# Reshaping a nanobody interface with a Nocardia recombinase

The target is a resolvase/invertase-type recombinase catalytic domain-containing protein from Nocardia, possibly represented here by a single domain: MTRPYMAPRPLGSSLPKAVGYLRLELSGSAWEREELALLELAGQHRYDLVKTLRIGPQVWEPVSRLLIVVRRMGAEAVVTPTLDHVGAPEEVQRVCHLIVGSPGLILPRLNSFGGGR

The starting binder is a 125-residue nanobody: QVQLQESGGGLVQAGGSLRLSCAASGGTFSFDIMGWFRQAPGKEREFVAASTGSSGSTYYADSVRGRFTISRDNAKNTVYLEMNSLKPEDTAVYYCAAADVVSYPVGSRDDYDFWGQGTQVTVSS

Co-folded model of the target and the binder:
Amino acid sequence: MTRPYMAPRPLGSSLPKAVGYLRLELSGSAWEREELALLELAGQHRYDLVKTLRIGPQVWEPVSRLLIVVRRMGAEAVVTPTLDHVGAPEEVQRVCHLIVGSPGLILPRLNSFGGGR
Amino acid sequence: QVQLQESGGGLVQAGGSLRLSCAASGGTFSFDIMGWFRQAPGKEREFVAASTGSSGSTYYADSVRGRFTISRDNAKNTVYLEMNSLKPEDTAVYYCAAADVVSYPVGSRDDYDFWGQGTQVTVSS
Repeated sequence: MTRPYMAPRPLGSSLPKAVGYLRLELSGSAWEREELALLELAGQHRYDLVKTLRIGPQVWEPVSRLLIVVRRMGAEAVVTPTLDHVGAPEEVQRVCHLIVGSPGLILPRLNSFGGGR
Repeated sequence: QVQLQESGGGLVQAGGSLRLSCAASGGTFSFDIMGWFRQAPGKEREFVAASTGSSGSTYYADSVRGRFTISRDNAKNTVYLEMNSLKPEDTAVYYCAAADVVSYPVGSRDDYDFWGQGTQVTVSS
């Protein structure tokens, strides 16, 4: 699938950023539908979904890798279809909010000592 | 801060060969995937080839399979594209691309976070 190169995002989005997260071994054939649903979910919670990661089973430590992207993008939330995709939600919550599509949950960022904001 | 710099482009006769290089610089990094896209005049940027980090998996667009070979030197943070049996249809600006995490399927340009400035490849008939 090729996305239009000349279709830019709205200029100067003021919404906080989110990163979508799918483990393909869990999504199976539904991954395209789930990716669209994450876009809707982020919008419902007033996040700008700037990227969705579709992680294959061969990628080790997938949540650690997700968090590299979250930090690089300056994202404030991760959106994912179910908790099964992330495993231990606390790893995500130490860095940002976690928004789960089913069951509809918002797991807020945990307070961290010395983080500075 | 992280920069990708392509080199090796130029003018070549049809049937000829070129080798492109892309070196990553400007900080500490470990890309899970590096690869190449190209854009011909009037066309959309399209996937050419990619190589994953330590696993060494390679991926090719159908239009270049068998003629192009991607390789990677992780010690130098460099990816190479050996282009053989070049055709006029291969004429394009070739862009190096990289991402911290590989997403599947591999060929979507929106999944790559870092891009070079591009190098021109021109294949004359």

On the target, the site combines a strand from Lys51 to Ile55, loop residues Gly56 and Val59, and helical residues Leu24, Trp31, Arg65, Ile68, Val69 and Arg72. Basic side chains thus border hydrophobic patches. The nanobody approaches mainly through CDR3, with Asp32 of CDR1 forming a salt bridge to target Arg65. Numbering is sequential along each chain and follows no antibody scheme.

All structures and binding effects described here are computed, and none has been measured. Each candidate carries a substitution in the nanobody and is compared with the baseline, the best design up to that point.

## 1. Position 109, arginine to glutamate

The substitution p.Arg109Glu is predicted to be harmless, with no gain either. This CDR3 arginine only grazes target Arg3, and glutamate finds no lasting partner. The position is probably too peripheral for the charge reversal to matter, and the baseline stands.

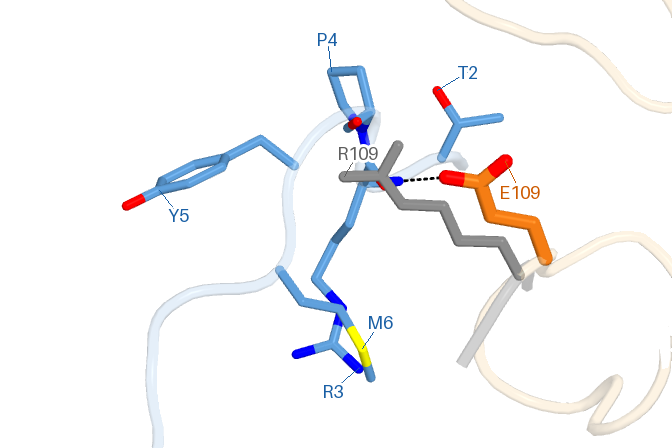
The p.Arg109Glu site near target Arg3, with the old side chain in gray, the new one in orange and target residues in blue. Only one of the repeated predictions is pictured each time, with dashes for its possible hydrogen bonds; the text goes by what most predictions agree on, which may be fewer bonds.

## 2. Position 101, valine to threonine

With p.Val101Thr, predicted binding is about the same. Valine lies against target Ile55, Arg65 and Val69. Threonine, similar in shape but polar, touches Leu53 and Arg65 in a shifted pose and hydrogen-bonds to the Arg65 backbone. The new bond may offset the lost hydrophobic contact. Valine stays.

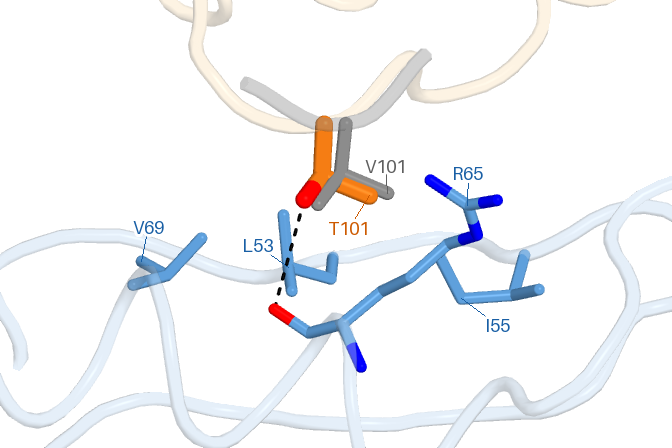
The p.Val101Thr substitution among target Leu53, Ile55, Arg65 and Val69.

## 3. Position 103, serine to asparagine

For p.Ser103Asn, the modelled interface neither improves nor deteriorates appreciably. Serine rests on target Arg54 and hydrogen-bonds to its backbone. Asparagine preserves this, adding a bond to the Thr52 backbone and contact with Leu53. The extra contacts bring no evident benefit, so serine remains.

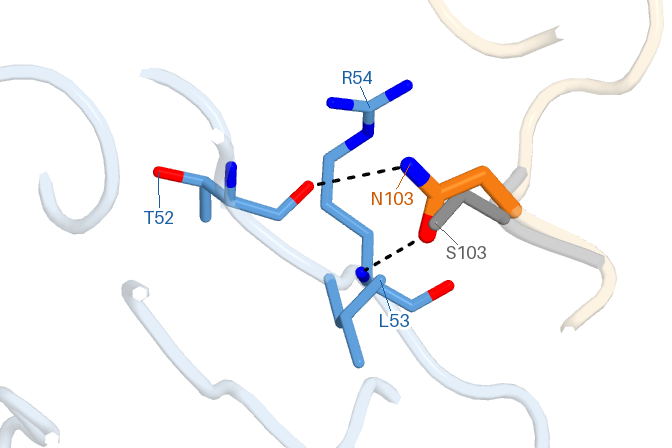
The p.Ser103Asn substitution beside target Thr52, Leu53 and Arg54.

## 4. Position 104, tyrosine to leucine

A predicted gain follows p.Tyr104Leu. Tyrosine touches target Leu24, Gly56 and Gln58, with a hydrogen bond to Gln58, while its main chain bonds to Arg54, including backbone to backbone. Leucine gives up Gly56 and Gln58 but retains Leu24 and the main-chain bonding. An aliphatic side chain may fit against Leu24 more comfortably than the ring, although the contacts alone do not explain the gain. This candidate becomes the baseline.

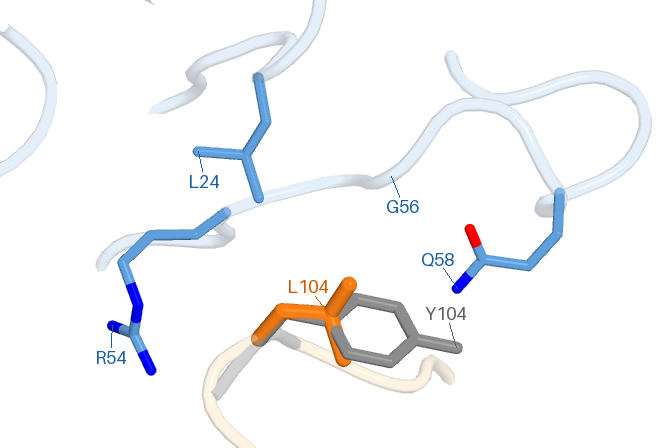
The p.Tyr104Leu substitution with target Leu24, Arg54, Gly56 and Gln58.

## 5. Position 100, aspartate to tryptophan

The p.Asp100Trp substitution is expected to hurt badly. Aspartate contacts target Ile68 and forms a salt bridge with Arg72, whereas tryptophan merely leans on Arg72. Nanobody Phe114 also loses Arg72, and Ser103 trades its packing on Arg54 for an added hydrogen bond. Losing the charge pair while inserting a bulky ring is the likely cause. The baseline keeps aspartate.

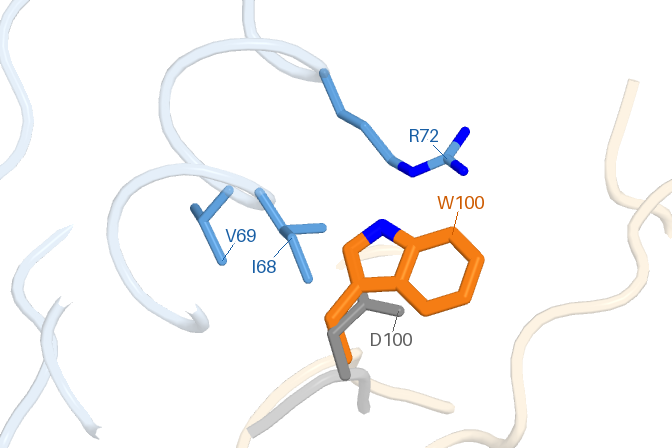
The p.Asp100Trp substitution facing target Ile68, Val69 and Arg72.

## 6. Position 103, serine to arginine

A large predicted loss comes with p.Ser103Arg, which is set aside. The complex cannot be modelled reliably, so the new contacts are unknown. Plausibly, a long cation is a poor replacement for serine beside a target strand that already bears Lys51 and Arg54.

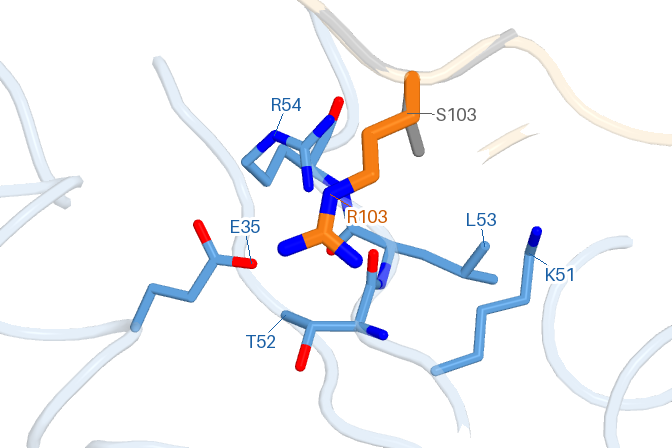
The p.Ser103Arg candidate laid onto the baseline pose, near target Glu35 and Lys51 to Arg54.

## 7. Position 114, phenylalanine to histidine

With p.Phe114His, the modelled interface deteriorates. Phenylalanine lies against target Arg72, but the smaller, more polar histidine holds no stable contact. Elsewhere, nanobody Asp32 regains its salt bridge with Arg65 and Val101 its contact with Val69, without making up the deficit. Arg72 seems to prefer the phenyl ring, a good partner for its flat, charged guanidinium group, and Phe114 is retained.

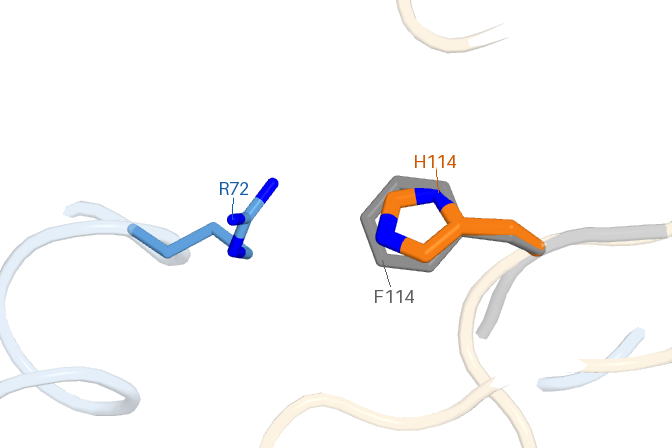
The p.Phe114His substitution at target Arg72, with the old binder laid onto the new pose.

## 8. Position 103, serine to tryptophan

The p.Ser103Trp substitution is predicted to be very harmful and is dropped. Again, no trustworthy binding pose emerges. Tryptophan is uncharged, so its bulk suggests a shortage of room where serine meets the target backbone, which could also account for the arginine result.

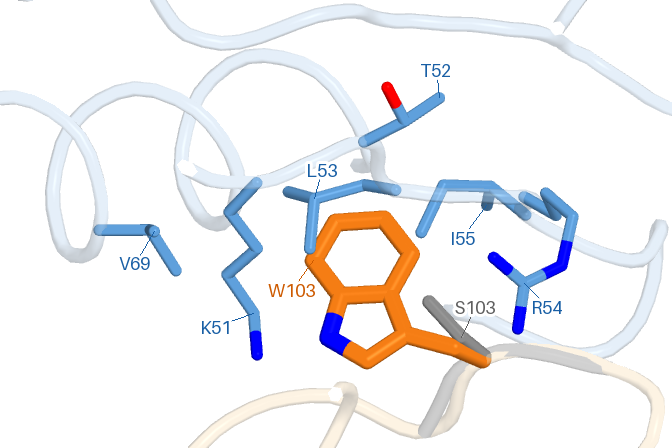
The p.Ser103Trp candidate laid onto the baseline pose, beside target Lys51 to Ile55 and Val69.

## 9. Position 103, serine to glycine

Removing the side chain with p.Ser103Gly is expected to hurt severely. The placement of the nanobody becomes uncertain, and crowding cannot be the reason. Glycine lacks the hydroxyl that bonds to the target Arg54 backbone and may also loosen CDR3. The position appears to need a compact polar group, and serine stays.

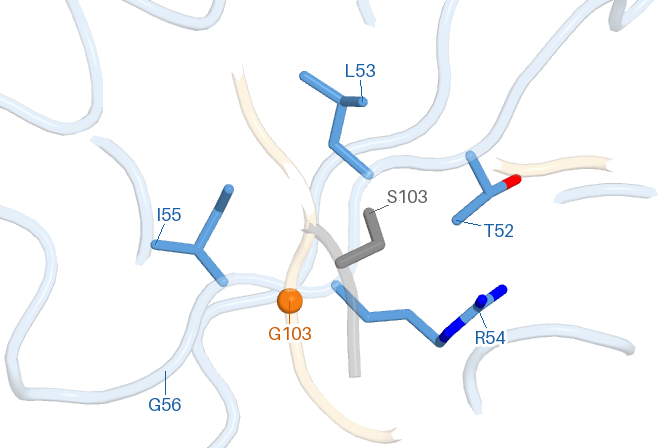
The p.Ser103Gly substitution along target Thr52 to Gly56.

## 10. Position 103, serine to asparagine beside Leu104

On the baseline containing Leu104, p.Ser103Asn gives a predicted loss. As before, asparagine bonds to the backbones of target Thr52 and Arg54 and touches Leu53 and Arg54. Nanobody Asp32 also recovers its salt bridge with Arg65. These contacts do not explain the loss, but the contrast with candidate 3 suggests that tolerance for asparagine depends on the neighbouring residue. The baseline is unchanged.

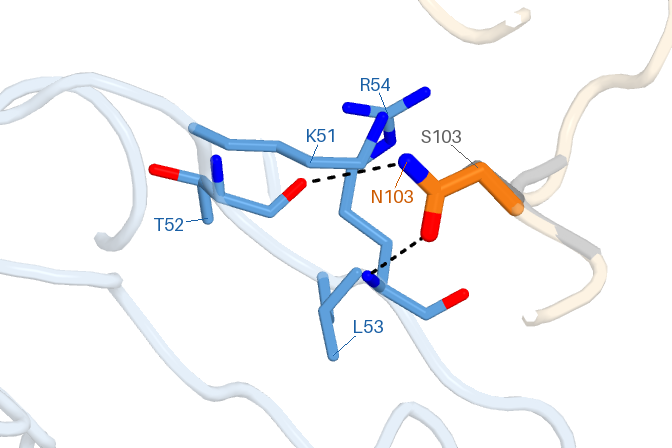
The p.Ser103Asn substitution near target Lys51 to Arg54, with the old binder laid onto the new pose.

## 11. Position 104, leucine to methionine

The p.Leu104Met substitution is predicted to be harmless but no more helpful than leucine, which stays. Methionine maintains the contact with target Leu24 and the main-chain bonding to Arg54, though nanobody Ser103 no longer packs against Arg54. A flexible hydrophobic chain apparently serves about equally well.

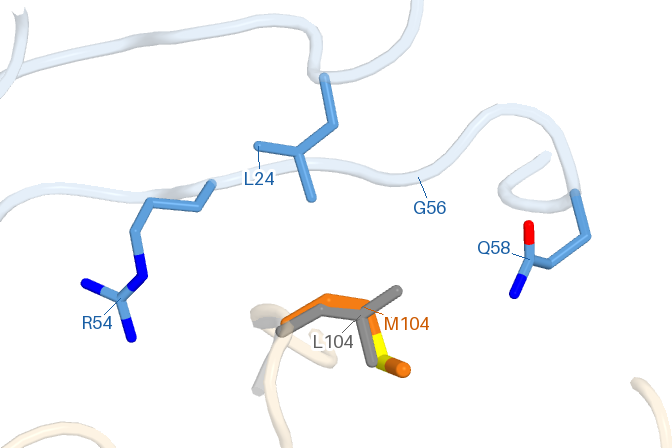
The p.Leu104Met substitution with target Leu24, Arg54, Gly56 and Gln58.

## 12. Position 112, tyrosine to phenylalanine

With p.Tyr112Phe, the modelled interface improves. Both rings only brush target Lys51, so direct contacts offer no explanation. Removing the hydroxyl might change how CDR3 settles, but that is conjecture. Phe112 joins Leu104 in the baseline.

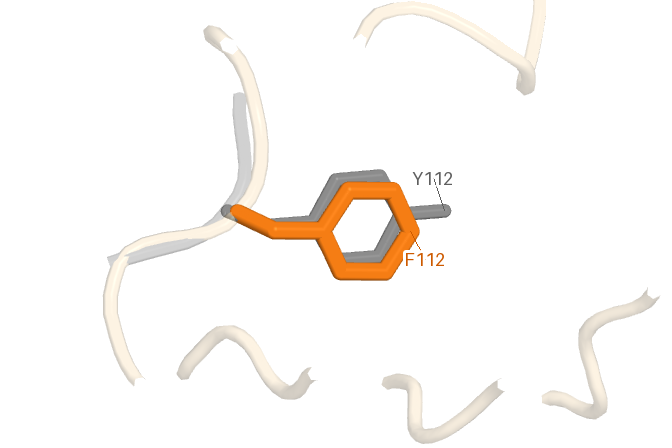
The p.Tyr112Phe substitution, with no target residue close enough to be drawn.

## 13. Position 104, leucine to isoleucine

The isomeric swap p.Leu104Ile is expected to hurt. Isoleucine makes the same contacts with target Leu24 and Arg54, so they do not reveal why. Unlike leucine and methionine, it branches at the beta carbon, which could crowd a main chain that pairs with the target strand. Leucine is kept.

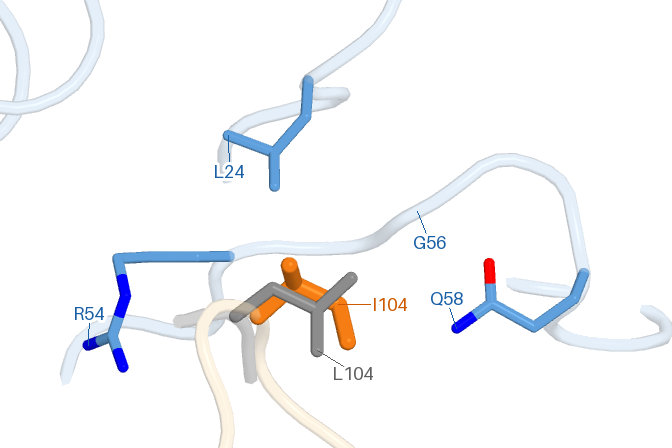
The p.Leu104Ile substitution with target Leu24, Arg54, Gly56 and Gln58.

## 14. Position 100, aspartate to glutamate

The p.Asp100Glu substitution is predicted to be helpful. In the current baseline, aspartate touches target Ile68 and Arg72 and forms the salt bridge with Arg72. Glutamate preserves all of this and also reaches Val69. Meanwhile, the nanobody's main-chain bond to target Lys51 passes from Asp111 to Asp110. The extra methylene probably extends the packing while retaining the charge that tryptophan removed. Glu100 enters the baseline.

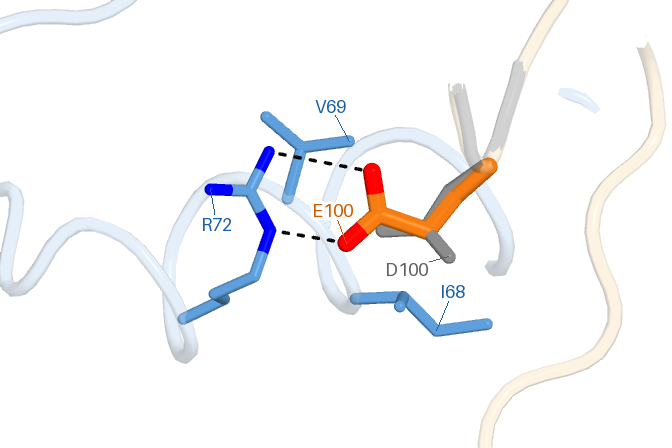
The p.Asp100Glu substitution against target Ile68, Val69 and Arg72.

## 15. Position 110, aspartate to asparagine

Predicted binding is essentially unchanged by p.Asp110Asn. Both residues bond to target Lys51 through their main chain, which is probably why the side-chain charge is dispensable. The baseline retains aspartate.

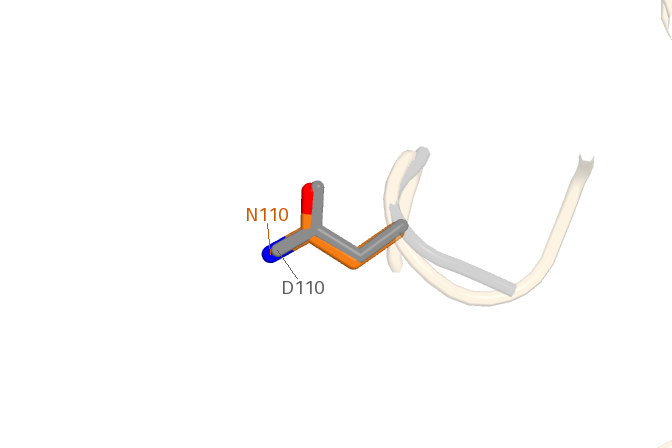
The p.Asp110Asn substitution, with no target residue near enough to be drawn.

## The resulting design

The best design is p.Asp100Glu + p.Tyr104Leu + p.Tyr112Phe, a large predicted gain over the start, with a confidently modelled interface.

Its sequence is: QVQLQESGGGLVQAGGSLRLSCAASGGTFSFDIMGWFRQAPGKEREFVAASTGSSGSTYYADSVRGRFTISRDNAKNTVYLEMNSLKPEDTAVYYCAAAEVVSLPVGSRDDFDFWGQGTQVTVSS

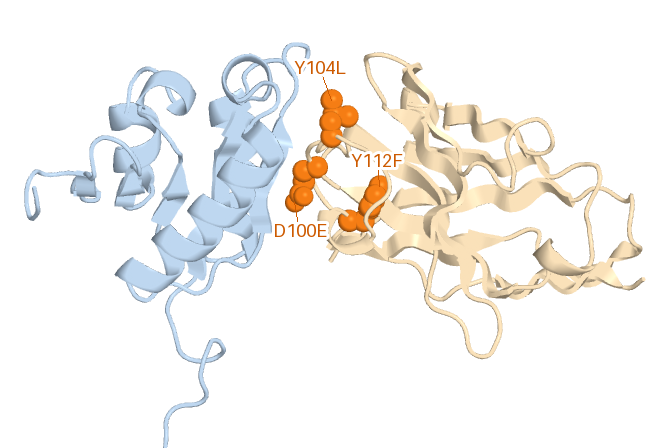
The whole final complex, with the target in pale blue, the binder in pale orange and side chains that differ from the start as orange spheres.

## What this target wants from a binder

The predictions favor a CDR3 that bonds along the target strand at Arg54. At nanobody position 103 they prefer serine: bulky residues and glycine are strongly disfavored, and asparagine is tolerated only in the Tyr104 background. Position 104 suits leucine or methionine against target Leu24, ahead of tyrosine or isoleucine.

Around target Arg72, they favor glutamate at nanobody position 100 and phenylalanine at 114, with tryptophan and histidine to be avoided at those respective positions. Phenylalanine is also preferred at 112, for reasons the contacts leave open, while 101, 109 and 110 tolerate the substitutions tried.

The final model also places nanobody Val101 against target Ile55 and Arg65, Pro105 against Trp31, and Asp111 and Asp113 in salt bridges with Arg54 and with Lys51 and Arg72, respectively, although the latter three positions are untested. Overall, the predictions favor acidic partners for the target's basic side chains, well-fitted hydrophobic groups beside them, and undisturbed backbone pairing, over simply adding contacts.